Researcher: The target is deoxyuridine 5'-triphosphate nucleotidohydrolase from Anaeromyxobacter sp., and the binder is a 75-residue minibinder.

Target: MPVTVKVRRVGQRGPPLELPRYETDGAAGLDLRADEPVTLAPGERRLVPTGLALEIPPGHEGQVRPRSGLAVRHGVGMVNAPGTIDSDYRGEVGVVLVNHGQEPVTFARGDRIAQLVIGPVVRAELALVEDLASSGRGGGGFGSTGR

Starting design: ETLLERFADRMDEYELDNFYGYLIVKLGLLGIKVTAEEVENVDVPDELLRKYYEEFRKMFREWRRELRGIYRRGR

Predicted complex (target, then binder):
């Protein structure tokens, strides 16, 4: 069931941090940690490095997602959410955070700042047809926003 | 349907999470304290809500555009 994701440490910003892990048996994602201390001034956007690069196997992708409640509890949002990591990306994983508030917010090195979810992706082969089969949903264009 | 509900329908779940955080902070600066549970149903003048929505959407969409493809080959 689990797939192997190779991970390499990059950046050399201090002693090795704990590798991401699932905090519970039911957790959807692996915790990502800041690889350096950061203070976000009011309104500031900052790319926070994780110190990790990944080799995600073909047929899979990574998604960087915000931690629950970060924006409402700390006024800090994640701008690049969802951040899709293609299987051939080898660069360092970084998390772009923004401080919406009027006070500085500080994260220490090692603080959890996001989560990484690994999921399968299916490649499609398109078959051009003249007609589509009927469905129970009807034939509305442009999805729900096209109404 | 409230104005806030209409705005919420125009945002994905990640953008909306950021917007609610933004609202909580902006309203707090005006002395209006709103919790995470309360923000989805906050009762503020439509004019103020529209101002914050427009400021947020312009700012946040530009930021997301700058970061599109950040984890793709050749980036």
């Amino acid at each position: 069931m689990p797939v192997t994701v190779k991970v390499r440490r990059v950046g050399q910003r201090g002693p090795p941090l704990e590798l991401p892990r699932y905090e519970t048996d039911g957790a959807a994602g692996l915790d990502l940690r800041a690889d350096e201390p950061v203070t976000l001034a009011p309104g500031e956007r900052r790319l926070v490095p994780t110190g990790l690069a990944l080799e995600i196997p073909p047929g899979h992708e990574g998604q960087v997602r915000p931690r629950s409640g970060l924006a409402v509890r700390h006024g800090v949002g994640m701008v690049n959410a969802p951040g899709t990591i293609d299987s051939d990306y080898r660069g360092e994983v970084g998390v772009v955070l923004v401080n919406h508030g009027q006070e500085p917010v500080t994260f220490a090195r090692g603080d959890r700042i996001a989560q990484l979810v690994i999921g399968p992706v299916v490649r499609a082969e398109l078959a051009l047809v003249e007609d589509l089969a009927s469905s129970g949903r009807g034939g509305g264009g442009f999805g729900s926003t096209g109404r | 349907e409230t104005l806030l509900e209409r705005f919420a329908d125009r945002m994905d779940e990640y953008e909306l999470d950021n917007f609610y955080g933004y609202l909580i902070v902006k309203l707090g600066l005006l002395g209006i304290k709103v919790t995470a549970e309360e923000v989805e149903n906050v009762d503020v003048p439509d004019e103020l809500l529209r101002k914050y929505y427009e400021e947020f959407r312009k700012m946040f969409r530009e930021w997301r555009r700058e970061l599109r493809g950040i984890y793709r080959r050749g980036r």

How does it sit?

Modeller: The prediction cannot place it reliably on the target. All structures and binding outcomes here come from computation, not measurement.

Researcher: The first round is W63E, in binder helix 3, with no contacts yet defined. True or false: it would outperform the start.

Modeller: False, it is predicted to underperform. It also lacks a reliable placement, so contacts cannot explain why.

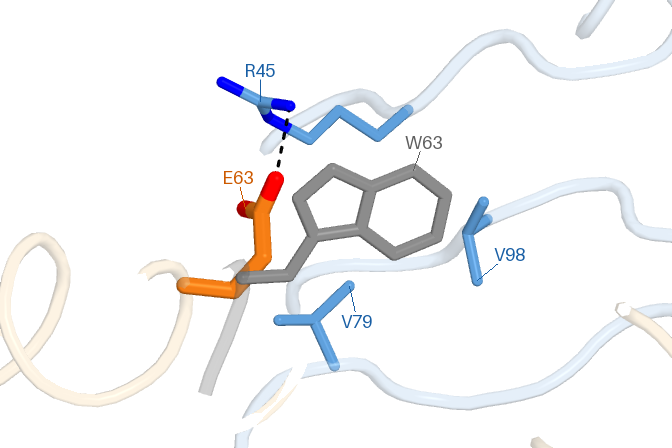
W63E near target R45, V79 and V98, with the old side chain gray, the new one orange and target residues blue. The close-ups each come from a single predicted structure, whose polar contacts are dashed; only those that persist from model to model count as bonds in the text.

Researcher: Does Y14V/I70V, in helix 2 and a loop of the still unplaced binder, weaken or strengthen its grip?

Modeller: It weakens the predicted grip. Both side chains shrink, but no pose emerges and their effects cannot be separated.

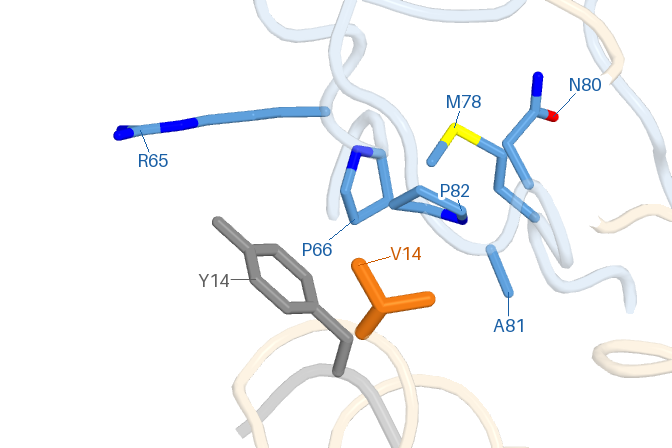
Y14V beside target P66, A81 and P82.

Researcher: L67, in helix 3, has no known partner either. Is L67Y likely to harm binding?

Modeller: No, it is predicted to help, and becomes the parent. The binder now settles with Y67 against target V96, probably because the broad ring covers that hydrophobic strand residue well.

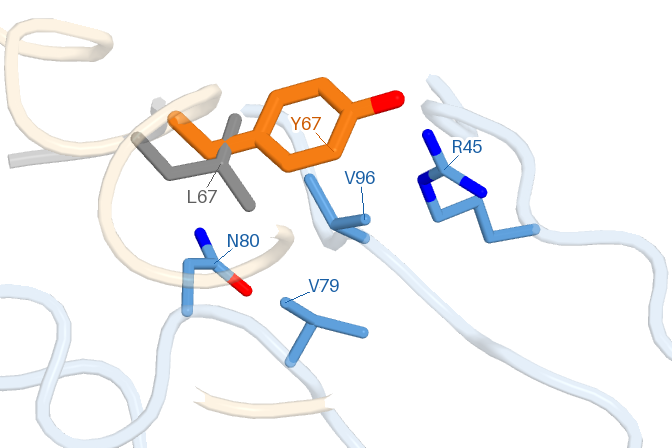
L67Y near target R45, V79 and V96.

Researcher: In this parent, helix 3 residue R64 hydrogen-bonds to the backbone of target A81. Is R64V enhancing, neutral or detrimental?

Modeller: Detrimental to computed affinity. The placement becomes uncertain, plausibly because valine's side chain cannot donate that bond.

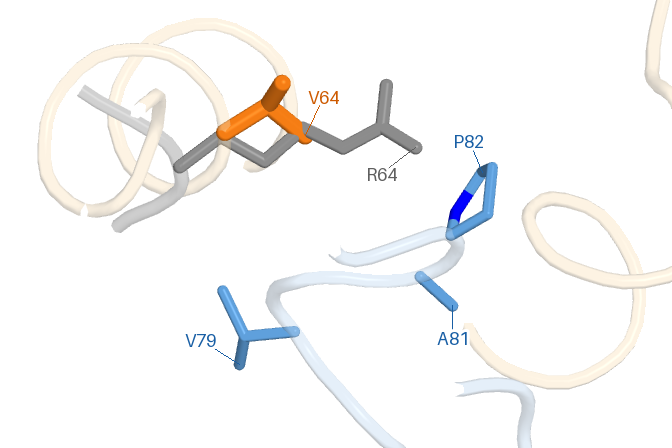
R64V beside target V79, A81 and P82.

Researcher: Next is I24L/Y71V. Binder I24 touches target V72. Loop residue Y71 nestles among target V64, G83, T84, I85, Y89 and V93, hydrogen-bonding to N80 and the G94 backbone. Does the pair gain binding?

Modeller: No, it loses predicted binding and a dependable pose. I suspect the loss of tyrosine's ring and hydroxyl, though I24L may contribute.

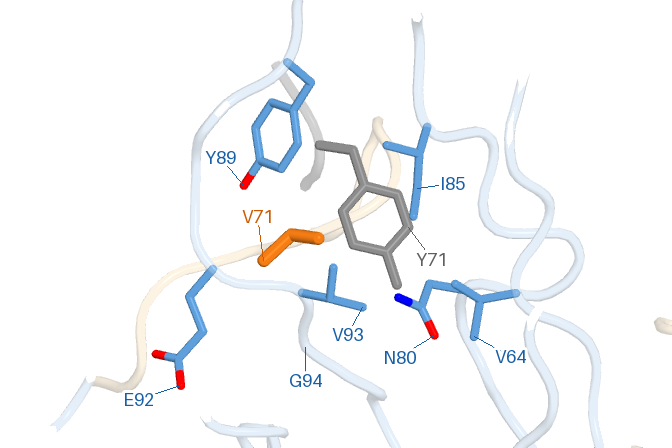
Y71V among target V64, N80, Y89 and G94.

Researcher: F56, in helix 3, only grazes target H100. Does F56Q favour or disfavour the complex?

Modeller: It is strongly disfavoured in the prediction, with no settled pose. So faint a contact hardly explains that; phenylalanine may also support the binder's fold.

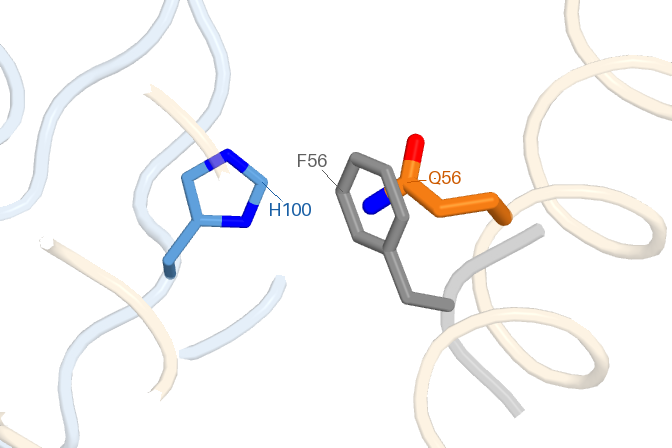
F56Q, laid onto the parent's pose, near target H100.

Researcher: Binder V25 rests on target H100 and G101, while binder R72 brushes target Y89. True or false: V25Y/R72K would beat the parent.

Modeller: True, by prediction, and both are kept. Y25 extends the helix 2 contact to target Q102, and loop residue K72 forms a salt bridge with target D86. Added surface or charge pairing could each be responsible.

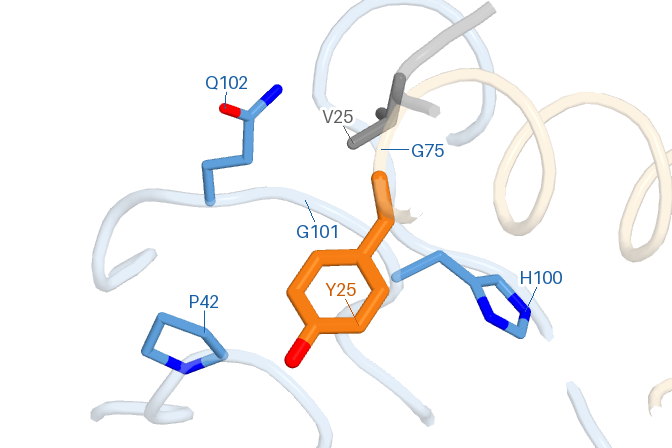
V25Y beside target H100, G101 and Q102.

Researcher: Binder Y14 lies against target P66, A81 and P82, and binder F60 against target V79. Does Y14I/F60I loosen or tighten the hold?

Modeller: The modelled hold is far weaker, and the pose is lost. Isoleucines may not cover these nonpolar patches as flat rings do, but neither mutation is isolated.

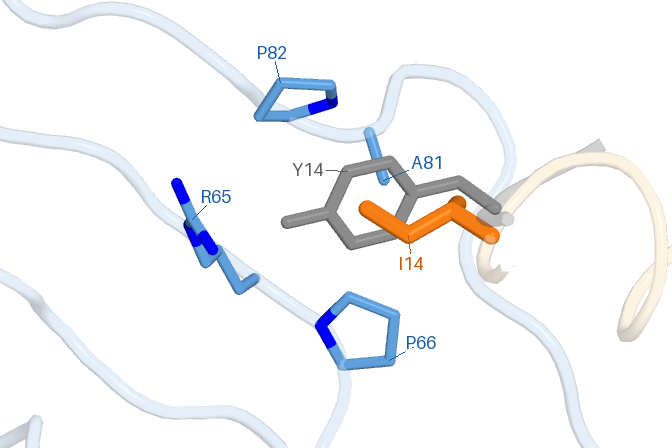
Y14I near target P66, A81 and P82.

Researcher: Binder Y67 now touches target V79 and V96. Is Y67M likely to be harmful?

Modeller: Yes, it is predicted to be very harmful, leaving no reliable placement. Methionine is hydrophobic, like the original leucine, so tyrosine's shape or hydroxyl seems to matter.

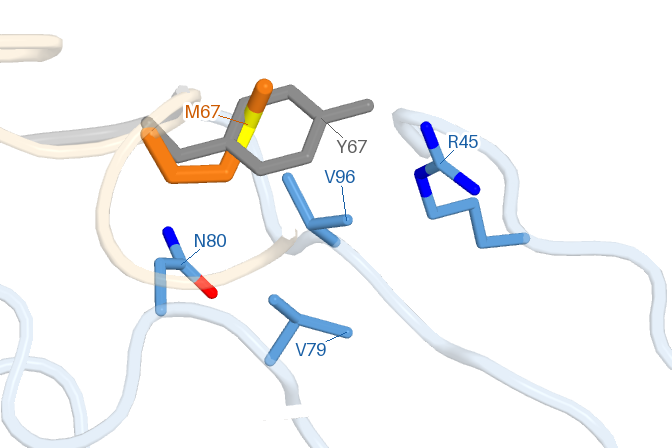
Y67M near target V79 and V96.

Researcher: How would you classify Y14W, at the binder tyrosine covering target P66, A81 and P82?

Modeller: About neutral for predicted affinity, so Y14 stays. Tryptophan keeps those contacts and adds target R65. Either ring apparently suits the prolines.

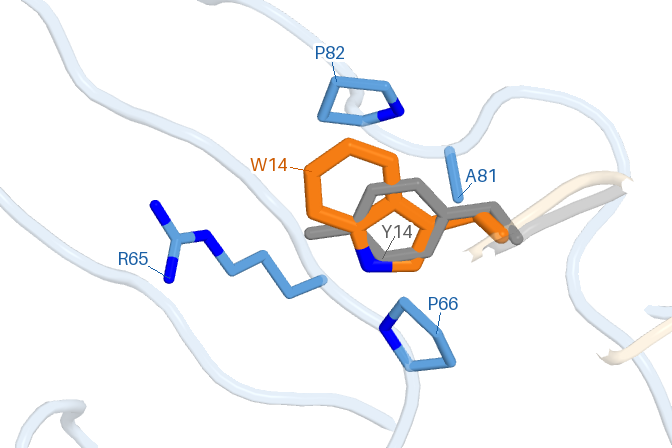
Y14W against target R65, P66, A81 and P82.

Researcher: Binder L29 skims target Q102, and binder E66 forms a salt bridge with target R45. Is L29R/E66M a gain-of-binding variant?

Modeller: No, predicted binding falls sharply and the pose becomes uncertain. Losing the charge pair is a plausible cause, though the new arginine could share the blame.

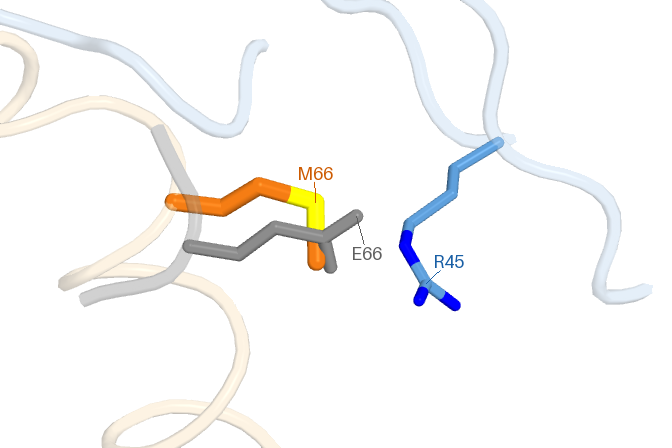
E66M, laid onto the parent's pose, near target R45.

Researcher: L29H/E54R changes that same helix 2 leucine and a helix 3 glutamate with no lasting target contact. Is the complex favoured?

Modeller: Favoured, as computed, and this is the new parent. H29 packs against target Q102, while R54 still has no steady partner. Binder Y25 gains contacts with target H74 and G75, including a hydrogen bond to the G75 backbone. Histidine may suit this polar edge, but a charge effect from R54 remains possible.

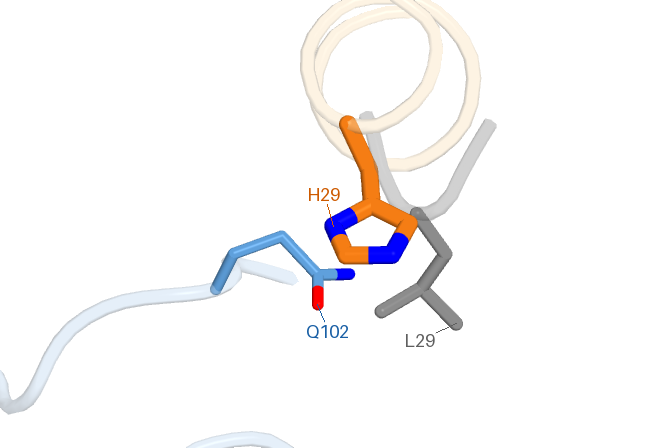
L29H beside target Q102.

Researcher: Binder W63 sits on target R45, V79 and V98. True or false: W63L would outperform the parent.

Modeller: True, it is predicted to, and carries forward. Leucine keeps all three partners. Binder F56 now packs on target H100 and binder Y67 on target R45, although hydrogen bonds from binder Y14 and Y25 to target R65 and G75 disappear. A smaller hydrophobe may let helix 3 settle closer, whereas the earlier glutamate would suit those valines poorly.

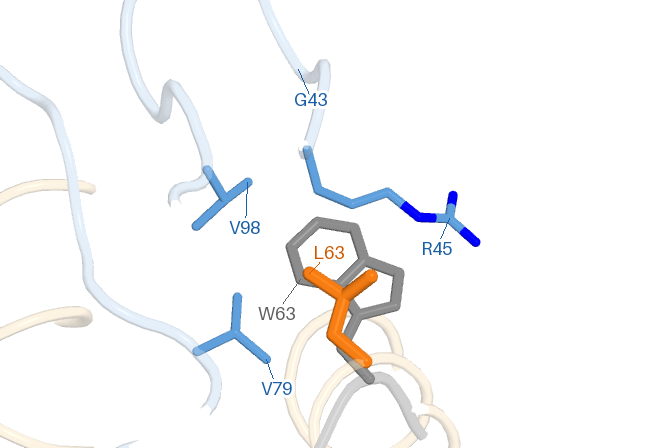
W63L against target R45, V79 and V98.

Researcher: D17, in helix 2, makes only glancing contact with target A71. Does D17M weaken or strengthen the grip?

Modeller: It weakens it in the prediction, even though methionine reaches target P66. The contacts do not explain the loss.

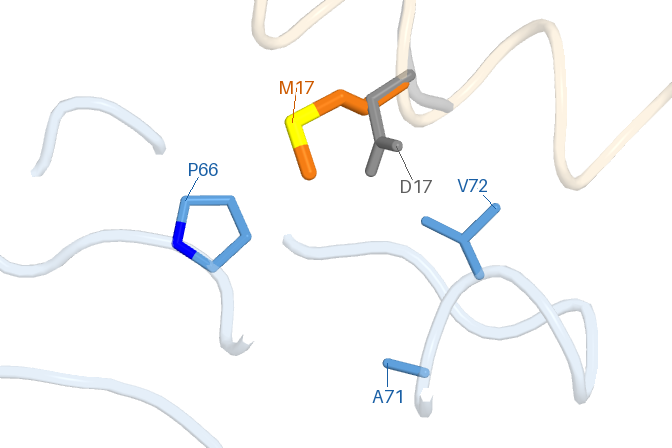
D17M near target P66, A71 and V72.

Researcher: Binder K26 just reaches target Q102, and binder loop residue A36 touches target V72. Is K26N/A36P likely to hurt?

Modeller: No, it is expected to help, and both are kept. N26 hydrogen-bonds to target Q102 and the H100 backbone, while P36 stays on target V72. The new bonds could help, as could a stiffer loop.

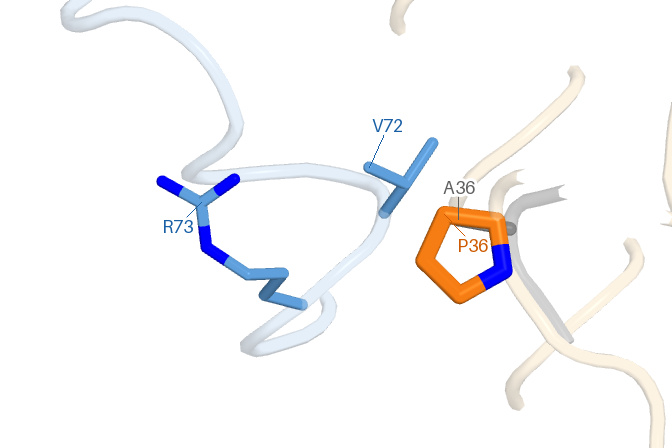
A36P beside target V72 and R73.

Researcher: Binder Y71 still fills its pocket, bonded to target N80 and G94. Is Y71L enhancing, neutral or detrimental?

Modeller: Strongly detrimental to predicted affinity. Leucine retains much of the packing but neither hydrogen bond, and binder K72 loses its salt bridge to target D86. The pocket seems to need polar bonding as well as filling.

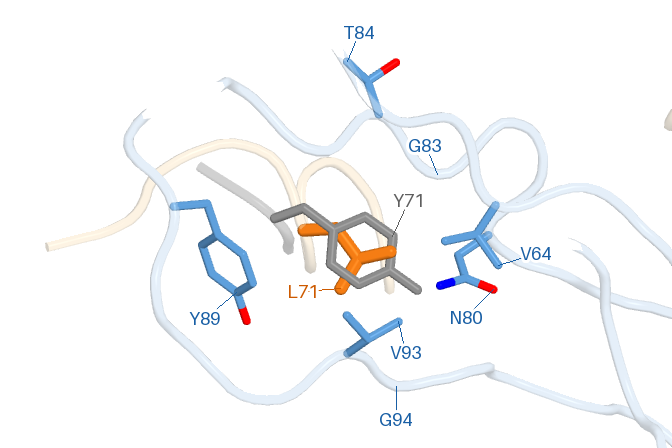
Y71L among target V64, N80, Y89 and G94.

Researcher: Binder Y67 currently rests on target R45 and V96. Does Y67K gain binding?

Modeller: No, the predicted loss is large, with no trustworthy pose. Lysine lacks the ring, as methionine does, and would bring positive charge close to target R45.

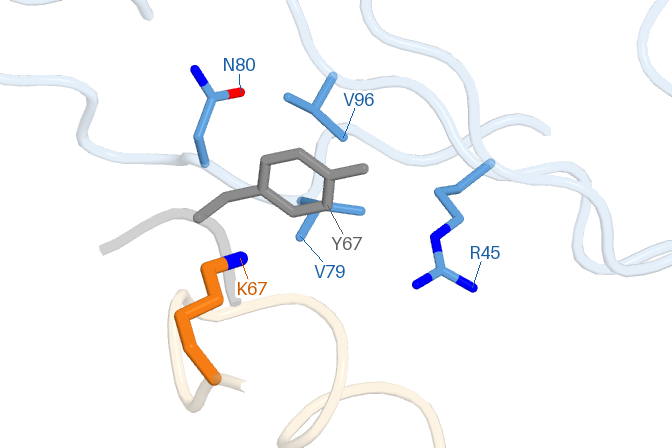
Y67K, laid onto the parent's pose, near target R45 and V96.

Researcher: Y71W/K72M replaces the binder's pocket tyrosine and the lysine paired with target D86. Is the complex favoured or disfavoured?

Modeller: Heavily disfavoured in the prediction. Tryptophan packs widely but makes neither hydrogen bond, and methionine only brushes target D86. Either loss could matter.

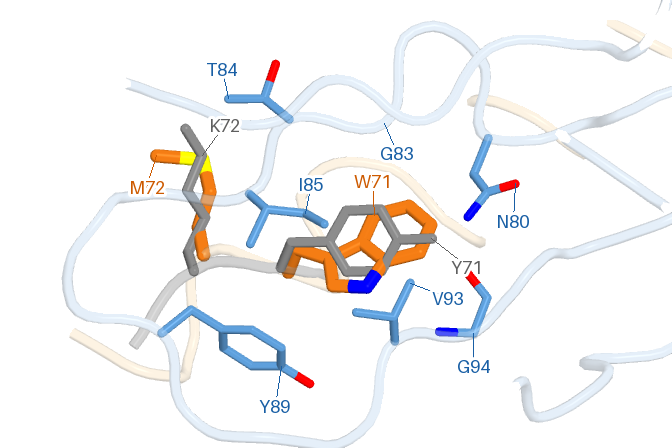
Y71W/K72M near target N80, I85, Y89 and G94.

Researcher: Which design is best overall?

Modeller: The parent carrying V25Y/K26N/L29H/A36P/E54R/W63L/L67Y/R72K. It is predicted to bind far better than the start, with a confidently placed interface.

Final design: ETLLERFADRMDEYELDNFYGYLIYNLGHLGIKVTPEEVENVDVPDELLRKYYREFRKMFRELRREYRGIYKRGR

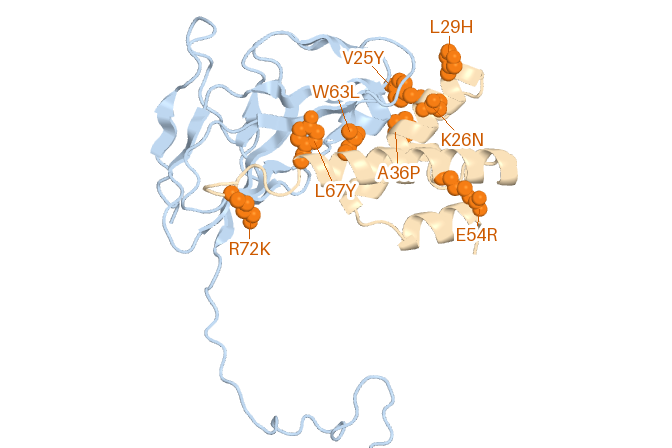
The final complex, with the target pale blue, the binder pale orange and side chains that differ from the start as orange spheres.

Researcher: What does this target want from a binder?

Modeller: The predictions favour tyrosine at binder position 71, filling the pocket around target V64, I85, Y89 and V93 while bonding to N80 and G94. On helix 3, they favour tyrosine at 67 over target V96, leucine at 63 against target V79 and V98, phenylalanine at 56, and arginine at 64 for the target A81 backbone. On helix 2, either tyrosine or tryptophan at 14 suits the target's prolines.

Other preferences rest on paired mutations and are less certain: binder F60 on target V79, binder E66 and K72 opposite target R45 and D86, and binder Y25, N26 and H29 along the target loops at G75 and H100 to Q102.

Avoid replacing the tyrosines at 67 and 71, putting glutamate at 63 or methionine at 17, and trading hydrogen bonds or salt bridges for hydrophobic bulk alone.